A methionine near the end of a helix lay at the centre of this site on the target, an RNA polymerase sigma-70 region 2 domain-containing protein from Planococcaceae. The binder was a 117-residue nanobody (VHH). No affinity measurements stand behind this series; the structures and outcomes are all predictions.

Target sequence: MTTDERLIIRLSNQEQQSLVDLYDRYSQLLWKISYRAVADDAICEQILRQVFQDVWARPHDFNIGKKLSILLVECCQSKIRLLTMQKSS

Starting nanobody: EVQLVESGGGLVQPGRSLTLSCAASGFTISSSAMGWYRQAPGKQRELVAAIDPYETIYADSVKGRFTISRDNAKNSIYLQMNSLRPEDTALYYCAATLYYDYPEKYWGQGTQVTVSS

Predicted structure:
């Protein structure tokens, strides 16, 4: 069982330490993705917060037959695209 | 080459419904974020609803009344507007952002929605 598979099981069991471990494992990757698109620290912090809030609220959405890393990146990219749509023209 | 063409606007009485359509060309919508904005006279353009493959979002003022949807086969998005109010009167624009790391928006020309007795 991989580290990511164990993390998803622990998240599904609502173990709070698993969210900390997930953040430690993936936050730098997601920050780089966010910052490349939006060079603003406060906005990047908001994006990361939203990604990890989604994982905590709906862990089953991140256990659907894809690698956890891919699902996290897809979630992050979605937050970025939709935030762009939320900005005033 | 990217084009967004809105249709379906018109004059309707309060409480009635309209469906707006936006046909996209020059790109495939299946991996893009798209949405609807509106601009009333003398006001700033505001987001009404947006959709991508992962989720939808709505402005608070339209939640429960408006529904955005996507049809990949027709390369189009739609806005179902129910329980229309005079304050929904605006020029409605379709918009798209194609790539997460290139956050520019493409715009349609707009379709007018007027809600009046």
């Amino acid at each position: 069982m991989t580290t990511d598979e164990r993390l998803i099981i622990r998240l599904s069991n609502q173990e709070q330490q698993s969210l900390v471990d997930l953040y430690d494992r993936y936050s730098q990757l997601l920050w780089k993705i966010s910052y490349r698109a939006v060079a603003d620290d406060a906005i990047c912090e908001q994006i990361l917060r939203q990604v990890f809030q989604d994982v905590w609220a709906r862990p089953h959405d991140f256990n659907i037959g894809k690698k956890l890393s891919i699902l996290l990146v897809e979630c992050c990219q979605s937050k970025i695209r939709l935030l762009t749509m939320q900005k005033s023209s | 080459e990217v084009q967004l063409v809105e249709s379906g606007g018109g004059l309707v009485q309060p409480g009635r419904s309209l469906t707006l359509s936006c046909a996209a060309s020059g790109f495939t919508i299946s991996s893009s974020a798209m949405g609807w904005y509106r601009q009333a006279p003398g006001k700033q353009r505001e987001l009404v609803a947006a959709i991508d493959p992962y989720e939808t979002i709505y402005a608070d003022s339209v939640k429960g009344r408006f529904t955005i949807s996507r049809d990949n086969a027709k390369n189009s998005i739609y806005l179902q507007m129910n329980s229309l109010r005079p304050e929904d009167t605006a020029l409605y624009y379709c918009a798209a952002t194609l790539y997460y790391d290139y956050p520019e928006k493409y715009w349609g020309q707009g379709t007018q929605v007027t809600v009046s007795s």

Numbering runs sequentially along each chain, without an antibody scheme. In the starting model, that methionine, target Met85, was flanked by binder Tyr37, Ala50, Thr97 and Lys105. The binder's CDR2 loop faced target Ser78, Lys79, Arg81 and Leu82, while Tyr100 in its CDR3 lay against target Ile33, Gln77 and Ile80. Each design was made from, and compared with, the best sequence so far, called the parent sequence.

Met34Arg on the binder sent predicted binding far down against the parent sequence. The original CDR1 methionine had only grazed target Met85, yet with arginine the complex could not be modelled reliably. This position usually points into a nanobody's core, so a buried charge may have disturbed the fold beneath the interface. The edit was dropped.

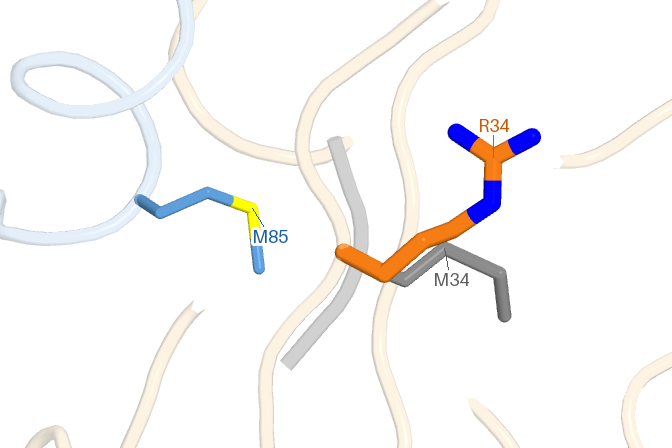
Met34Arg laid onto the parent's pose near target Met85, with the old side chain in gray, the new one in orange and target residues in blue. Dashes in these pictures mark polar contacts in a single prediction; some don't hold up in repeat predictions, and the text doesn't count them.

Gly35Tyr, set against the parent sequence, was predicted to be far worse. This CDR1 glycine had also made only marginal contact with target Met85, and the tyrosine variant had no convincing placement on the target. The absence of a side chain probably left room for the methionine that an aromatic ring would have filled. Glycine stayed.

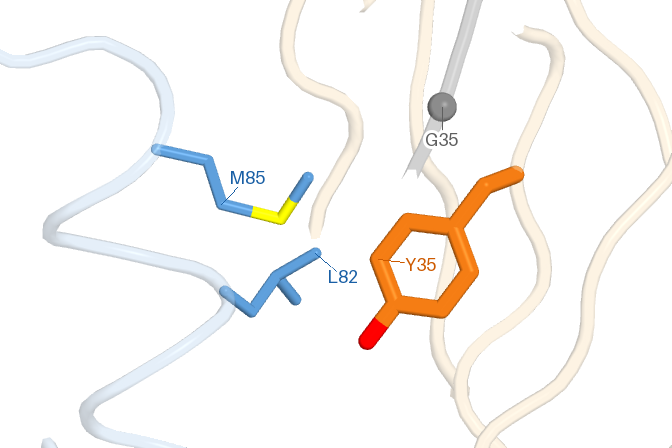
Gly35Tyr beside target Leu82 and Met85.

After Glu55Asp and Tyr102Thr, the binder was predicted to bind more tightly, and both edits were carried forward. In CDR2, Glu55 had formed a salt bridge with target Lys79 and rested against target Leu82, but it also sat near the like charge of target Asp54. The shorter aspartate kept the bridge and, in this model, drew away from the other neighbours. CDR3 position 102 had no lasting target contact before or after. Elsewhere, binder Tyr100 and Asp101 gained contact with target Ala37, and binder Thr97 lost contact with target Arg81. Reduced repulsion may have helped, but neither edit was tested alone.

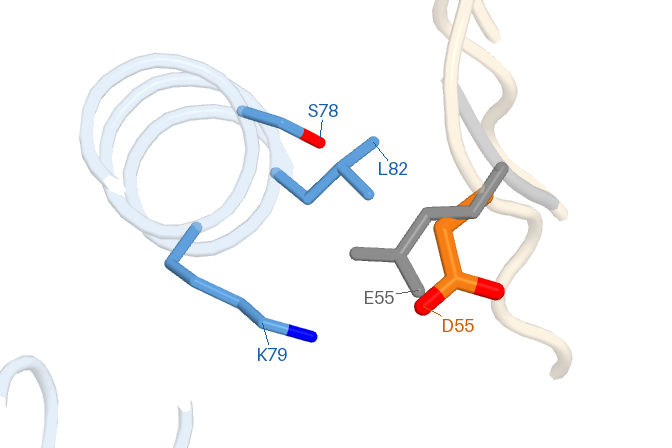
Glu55Asp with target Ser78, Lys79 and Leu82.

With Asp52Glu on the binder, predicted binding was down against the parent sequence. Either acid at this CDR2 position hydrogen-bonded to target Ser78 and lay against target Leu82, but the salt bridge moved from target Arg81 to Lys79. Binder Ala50 also came away from target Met85, and binder Asp101 from target Ala37. The charge was unchanged, so the added length seemed the likelier problem. The edit was not kept.

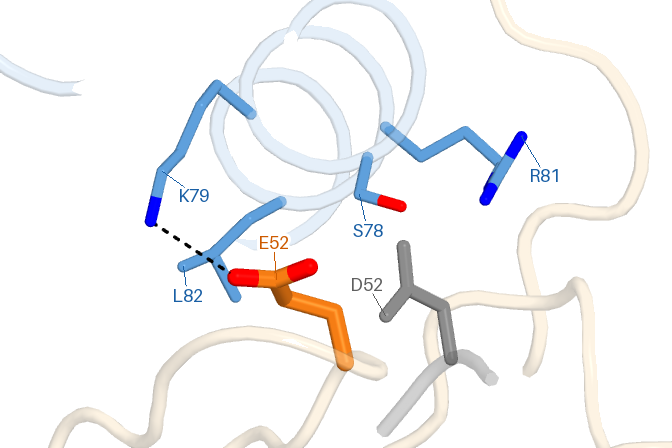
Asp52Glu among target Ser78, Lys79, Arg81 and Leu82.

For Pro103Ile versus the parent sequence, the prediction was worse. The CDR3 proline had only brushed target Thr84, and isoleucine made no consistent contact. The losses were spread along the binder loop: Tyr100 left target Ile33, Asp101 lost its salt bridge to target Arg36, and Lys105 lost a hydrogen bond to the backbone of target Lys87. Proline's rigid ring may have held these neighbours in position, and it was retained.

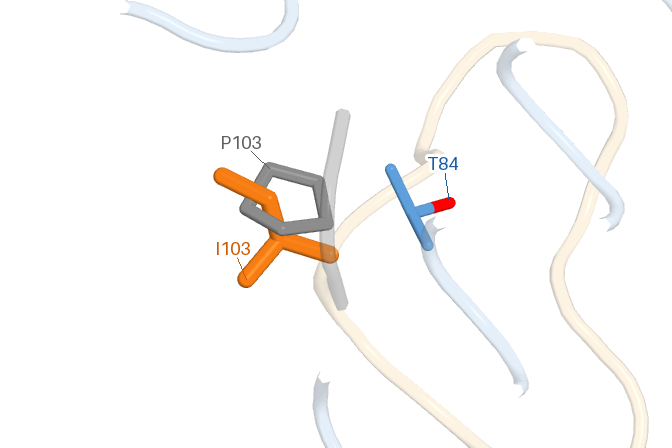
Pro103Ile near target Thr84.

After Asp52Ile and Tyr54Ile, the binder was expected to bind far more loosely, and the pair was discarded. In the parent, binder Asp52 had a hydrogen bond to target Ser78 and a salt bridge to target Arg81, while binder Tyr54 hydrogen-bonded to target Glu74 and leaned on target Ser78. The variant gave no dependable model of the complex. Branched, nonpolar side chains may have fitted poorly against this polar stretch of helix, though the loss could not be assigned to either edit.

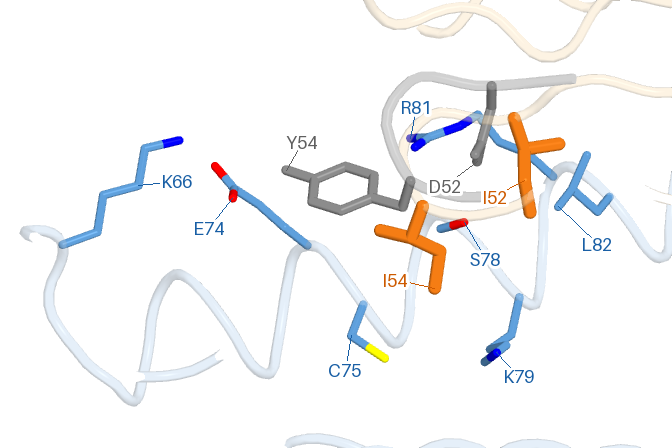
Asp52Ile and Tyr54Ile laid onto the parent's pose, with target residues including Glu74, Ser78, Arg81 and Leu82.

Thr97Val on the binder brought predicted binding up, and this design became the parent sequence. The CDR3 threonine had sat against target Thr84 and Met85; valine held those contacts and also reached target Arg81. Binder Tyr37 gained a hydrogen bond to the backbone of target Lys87, and binder Ala95 closed onto target Met85. In exchange, binder Ala33 and Ala50 eased off that methionine, and binder Asp101 left target Ala37. Valine has nearly the shape of threonine, with a methyl in place of the hydroxyl, which plausibly suited the nonpolar surface around the methionine.

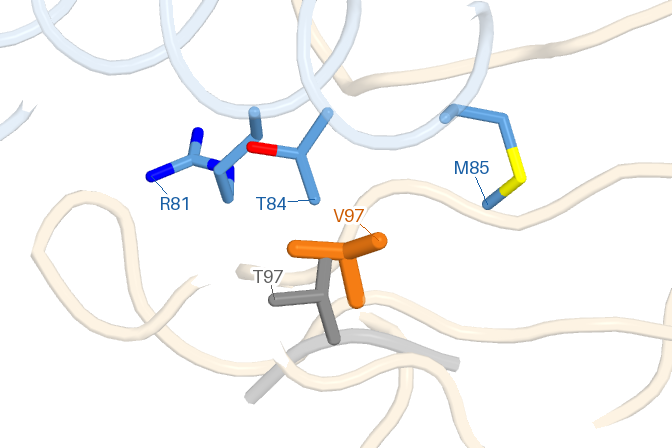
Thr97Val against target Arg81, Thr84 and Met85.

Tyr54Asn, compared with the parent sequence, was predicted to be about equivalent. Asparagine at this CDR2 position still touched target Ser78 but gave up the tyrosine's hydrogen bond and packing with target Glu74. Those interactions apparently added little, as is common for polar contacts that compete with water. The parent kept its tyrosine.

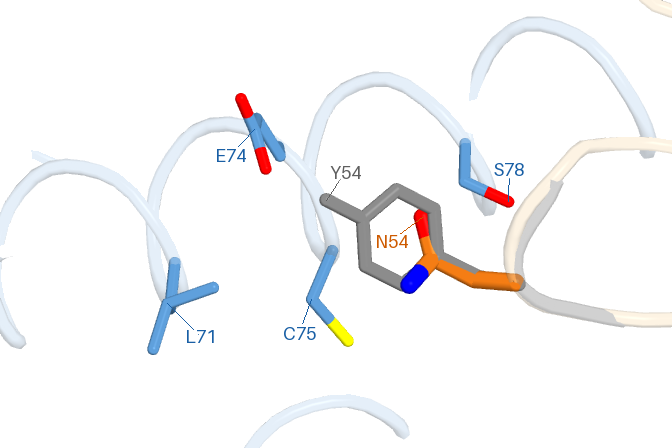
Tyr54Asn with target Leu71, Glu74, Cys75 and Ser78.

After Ala50Leu, the binder was predicted to bind more loosely. The CDR2 alanine had lain just within reach of target Leu82 and Met85, whereas leucine pressed against both and against target Gln86. Binder Lys105 also gained a hydrogen bond to the backbone of target Met85. However, binder Leu47 and Ile57 lost their hold on target Gln86, and binder Tyr37 lost its bond to the backbone of target Lys87. The larger side chain seemed to make its contacts at its neighbours' expense, and alanine stayed.

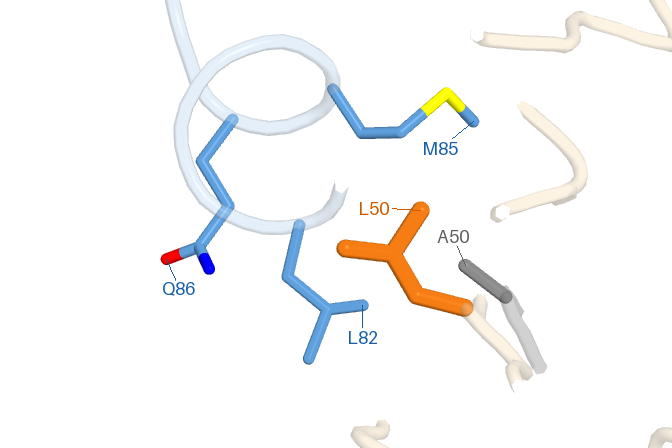
Ala50Leu facing target Leu82, Met85 and Gln86.

Tyr54Lys on the binder left predicted binding about flat against the parent sequence. Lysine gave up the tyrosine's contacts with target Glu74 and Ser78 and only skimmed target Asp61 and Leu71. Together with the asparagine result, this suggested that the position did not depend on an aromatic ring. The edit was not adopted.

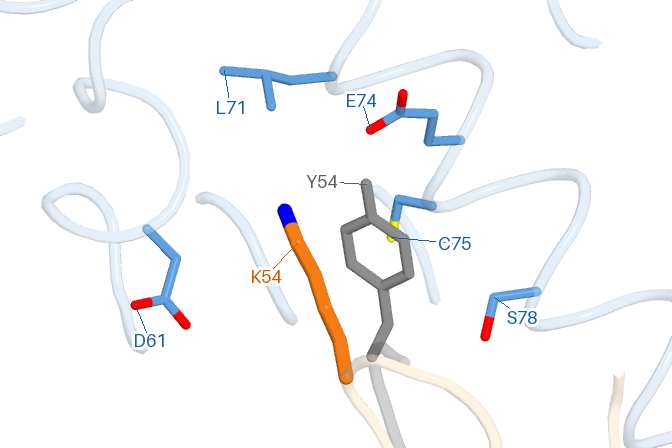
Tyr54Lys with target Asp61, Leu71, Glu74, Cys75 and Ser78.

For Ile51Val versus the parent sequence, the computed result was roughly equivalent. The CDR2 isoleucine had scarcely reached target Leu82, and valine had no persistent target contact. Trimming a carbon from a side chain that probably faced into the nanobody changed little, and the parent stood.

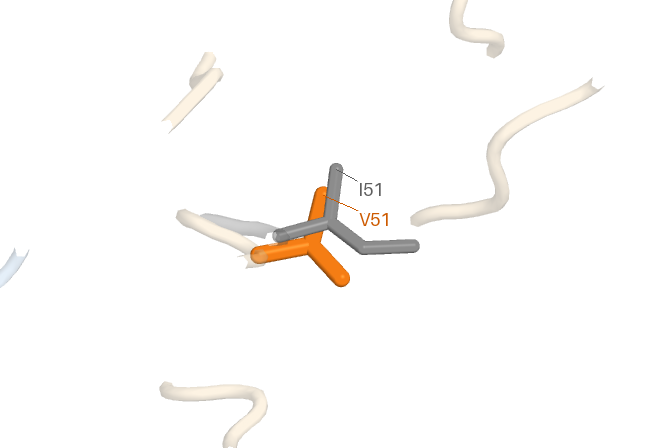
Ile51Val, with no target residue close enough to be drawn.

After Asp52Gly, the binder was expected to bind more tightly, and the edit entered the parent sequence. Glycine gave up the aspartate's hydrogen bond to target Ser78 and its salt bridge to target Arg81, keeping only a faint contact with target Leu82. In return, binder Ala33 settled against target Leu82 and Met85, and binder Pro53 against target Ser78. Removing the side chain may have let the loops sit closer to the helix, outweighing the lost polar bonds. That reading also fitted the poorer predictions for the designs with glutamate or isoleucine here.

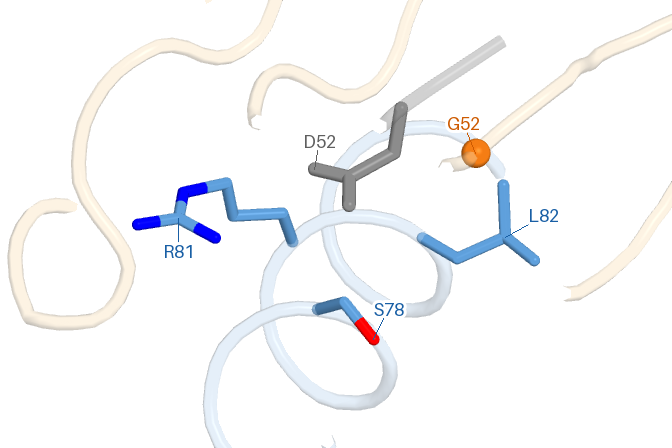
Asp52Gly beside target Ser78, Arg81 and Leu82.

With Ile57Gln and Val97Gln on the binder, predicted binding was far down against the parent sequence. In CDR2, Ile57 had covered target Leu82 and Gln86, while in CDR3, Val97 had nestled among target Arg81, Thr84 and Met85. No trustworthy bound arrangement emerged for the variant. Each edit put a longer, polar side chain into a nonpolar contact, so either or both could have been responsible. Neither was kept.

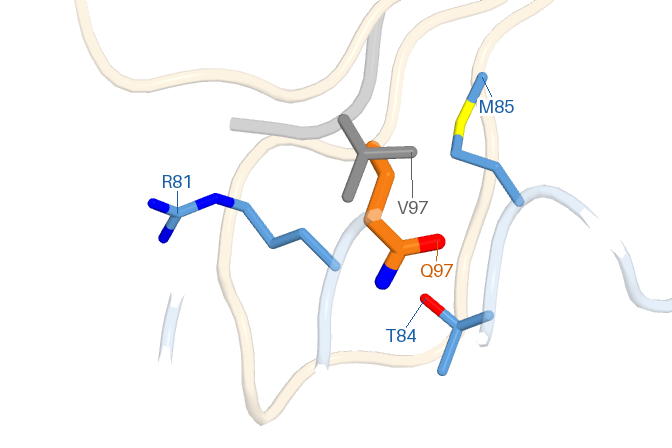
Val97Gln with target Arg81, Thr84 and Met85.

Val97Asp alone, set against the parent sequence, was predicted to be far worse. Target Arg81 might have offered the acid a partner, but the model could no longer place the binder with any certainty. Valine had also lain against target Thr84 and Met85, where a carboxylate would probably have paid heavily for shedding its water. The order of valine, then threonine, then aspartate was consistent with a preference for nonpolar character. Valine remained.

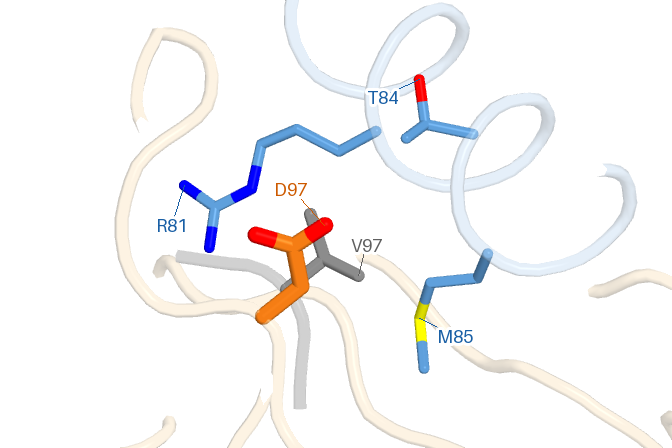
Val97Asp with target Arg81, Thr84 and Met85.

After Ala50Leu, now in the parent carrying Gly52, the binder was again predicted to bind more loosely. Where alanine had lightly touched target Leu82 and Met85, leucine lay against target Met85 and Gln86, and binder Lys105 again bonded to the methionine's backbone. Binder Leu47 lost target Gln86, and binder Ile57 lost both target Leu82 and Gln86. The nearby glycine had apparently not made room for leucine, and the edit was dropped.

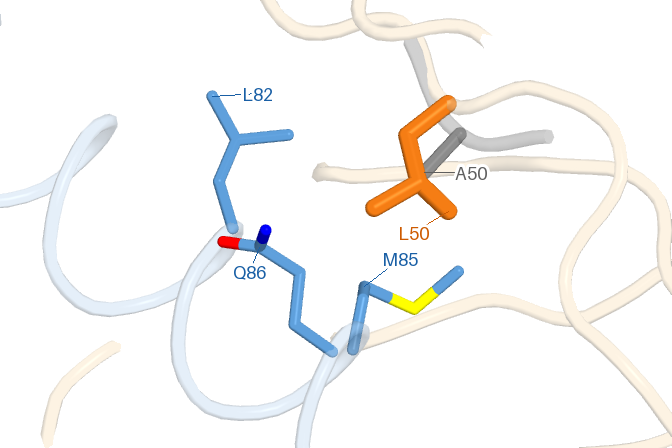
Ala50Leu beside target Leu82, Met85 and Gln86.

Ala95Trp and Glu104Tyr on the binder took predicted binding far below that of the parent sequence. In CDR3, Ala95 had sat directly against target Met85, while Glu104 had only a glancing contact with target Thr84. The variant yielded no credible complex. Tryptophan may have crowded the methionine's space, but the effects of the edits could not be separated, and both were discarded.

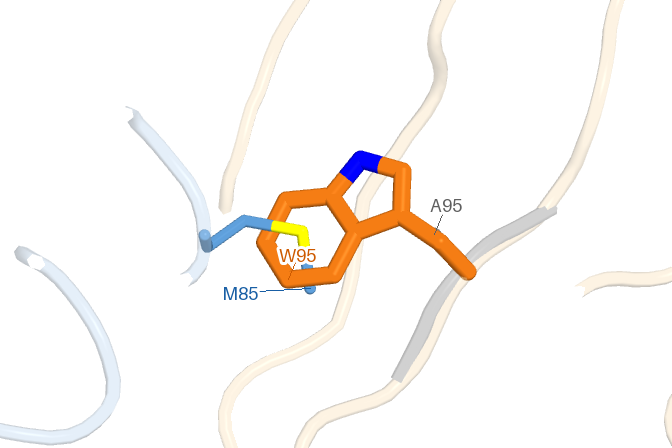
Ala95Trp laid onto the parent's pose near target Met85.

The best design overall carried Asp52Gly, Glu55Asp, Thr97Val and Tyr102Thr. It was predicted to bind far better than the starting nanobody, with moderate confidence in the modelled interface.

Final nanobody: EVQLVESGGGLVQPGRSLTLSCAASGFTISSSAMGWYRQAPGKQRELVAAIGPYDTIYADSVKGRFTISRDNAKNSIYLQMNSLRPEDTALYYCAAVLYYDTPEKYWGQGTQVTVSS

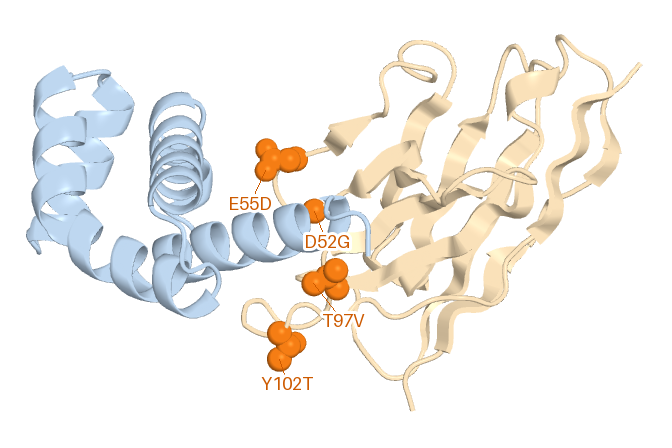
The whole final complex, with the target in pale blue, the binder in pale orange and the side chains that differ from the start as orange spheres.

The predictions favoured a binder that left room for target Met85 and surrounded it with compact side chains. Binder Ala33, Ala95 and Val97 met it directly, along with Lys105, while binder Gly35 and Ala50 fared better than their larger replacements. From the nanobody's framework, Tyr37 hydrogen-bonded to the target backbone at Met85 and Lys87, and Leu47 rested on target Gln86. Binder Ile57 covered target Leu82 and Gln86, and binder Tyr100 spanned target Ile33, Ala37, Gln77 and Ile80, although neither was edited alone.

Along the neighbouring stretch of helix, the models preferred glycine at binder position 52 to a salt-bridging acid. Binder Asp55 paired with target Lys79, but it was back near target Asp54 in the final model, so relief of repulsion remained a doubtful explanation. Binder position 54 tolerated asparagine or lysine, and position 51 tolerated valine. The predictions argued against bulk at binder positions 35, 50 and 52, and possibly 95, against arginine at 34, against polar or charged side chains at 97, and against trading the proline at 103 for isoleucine.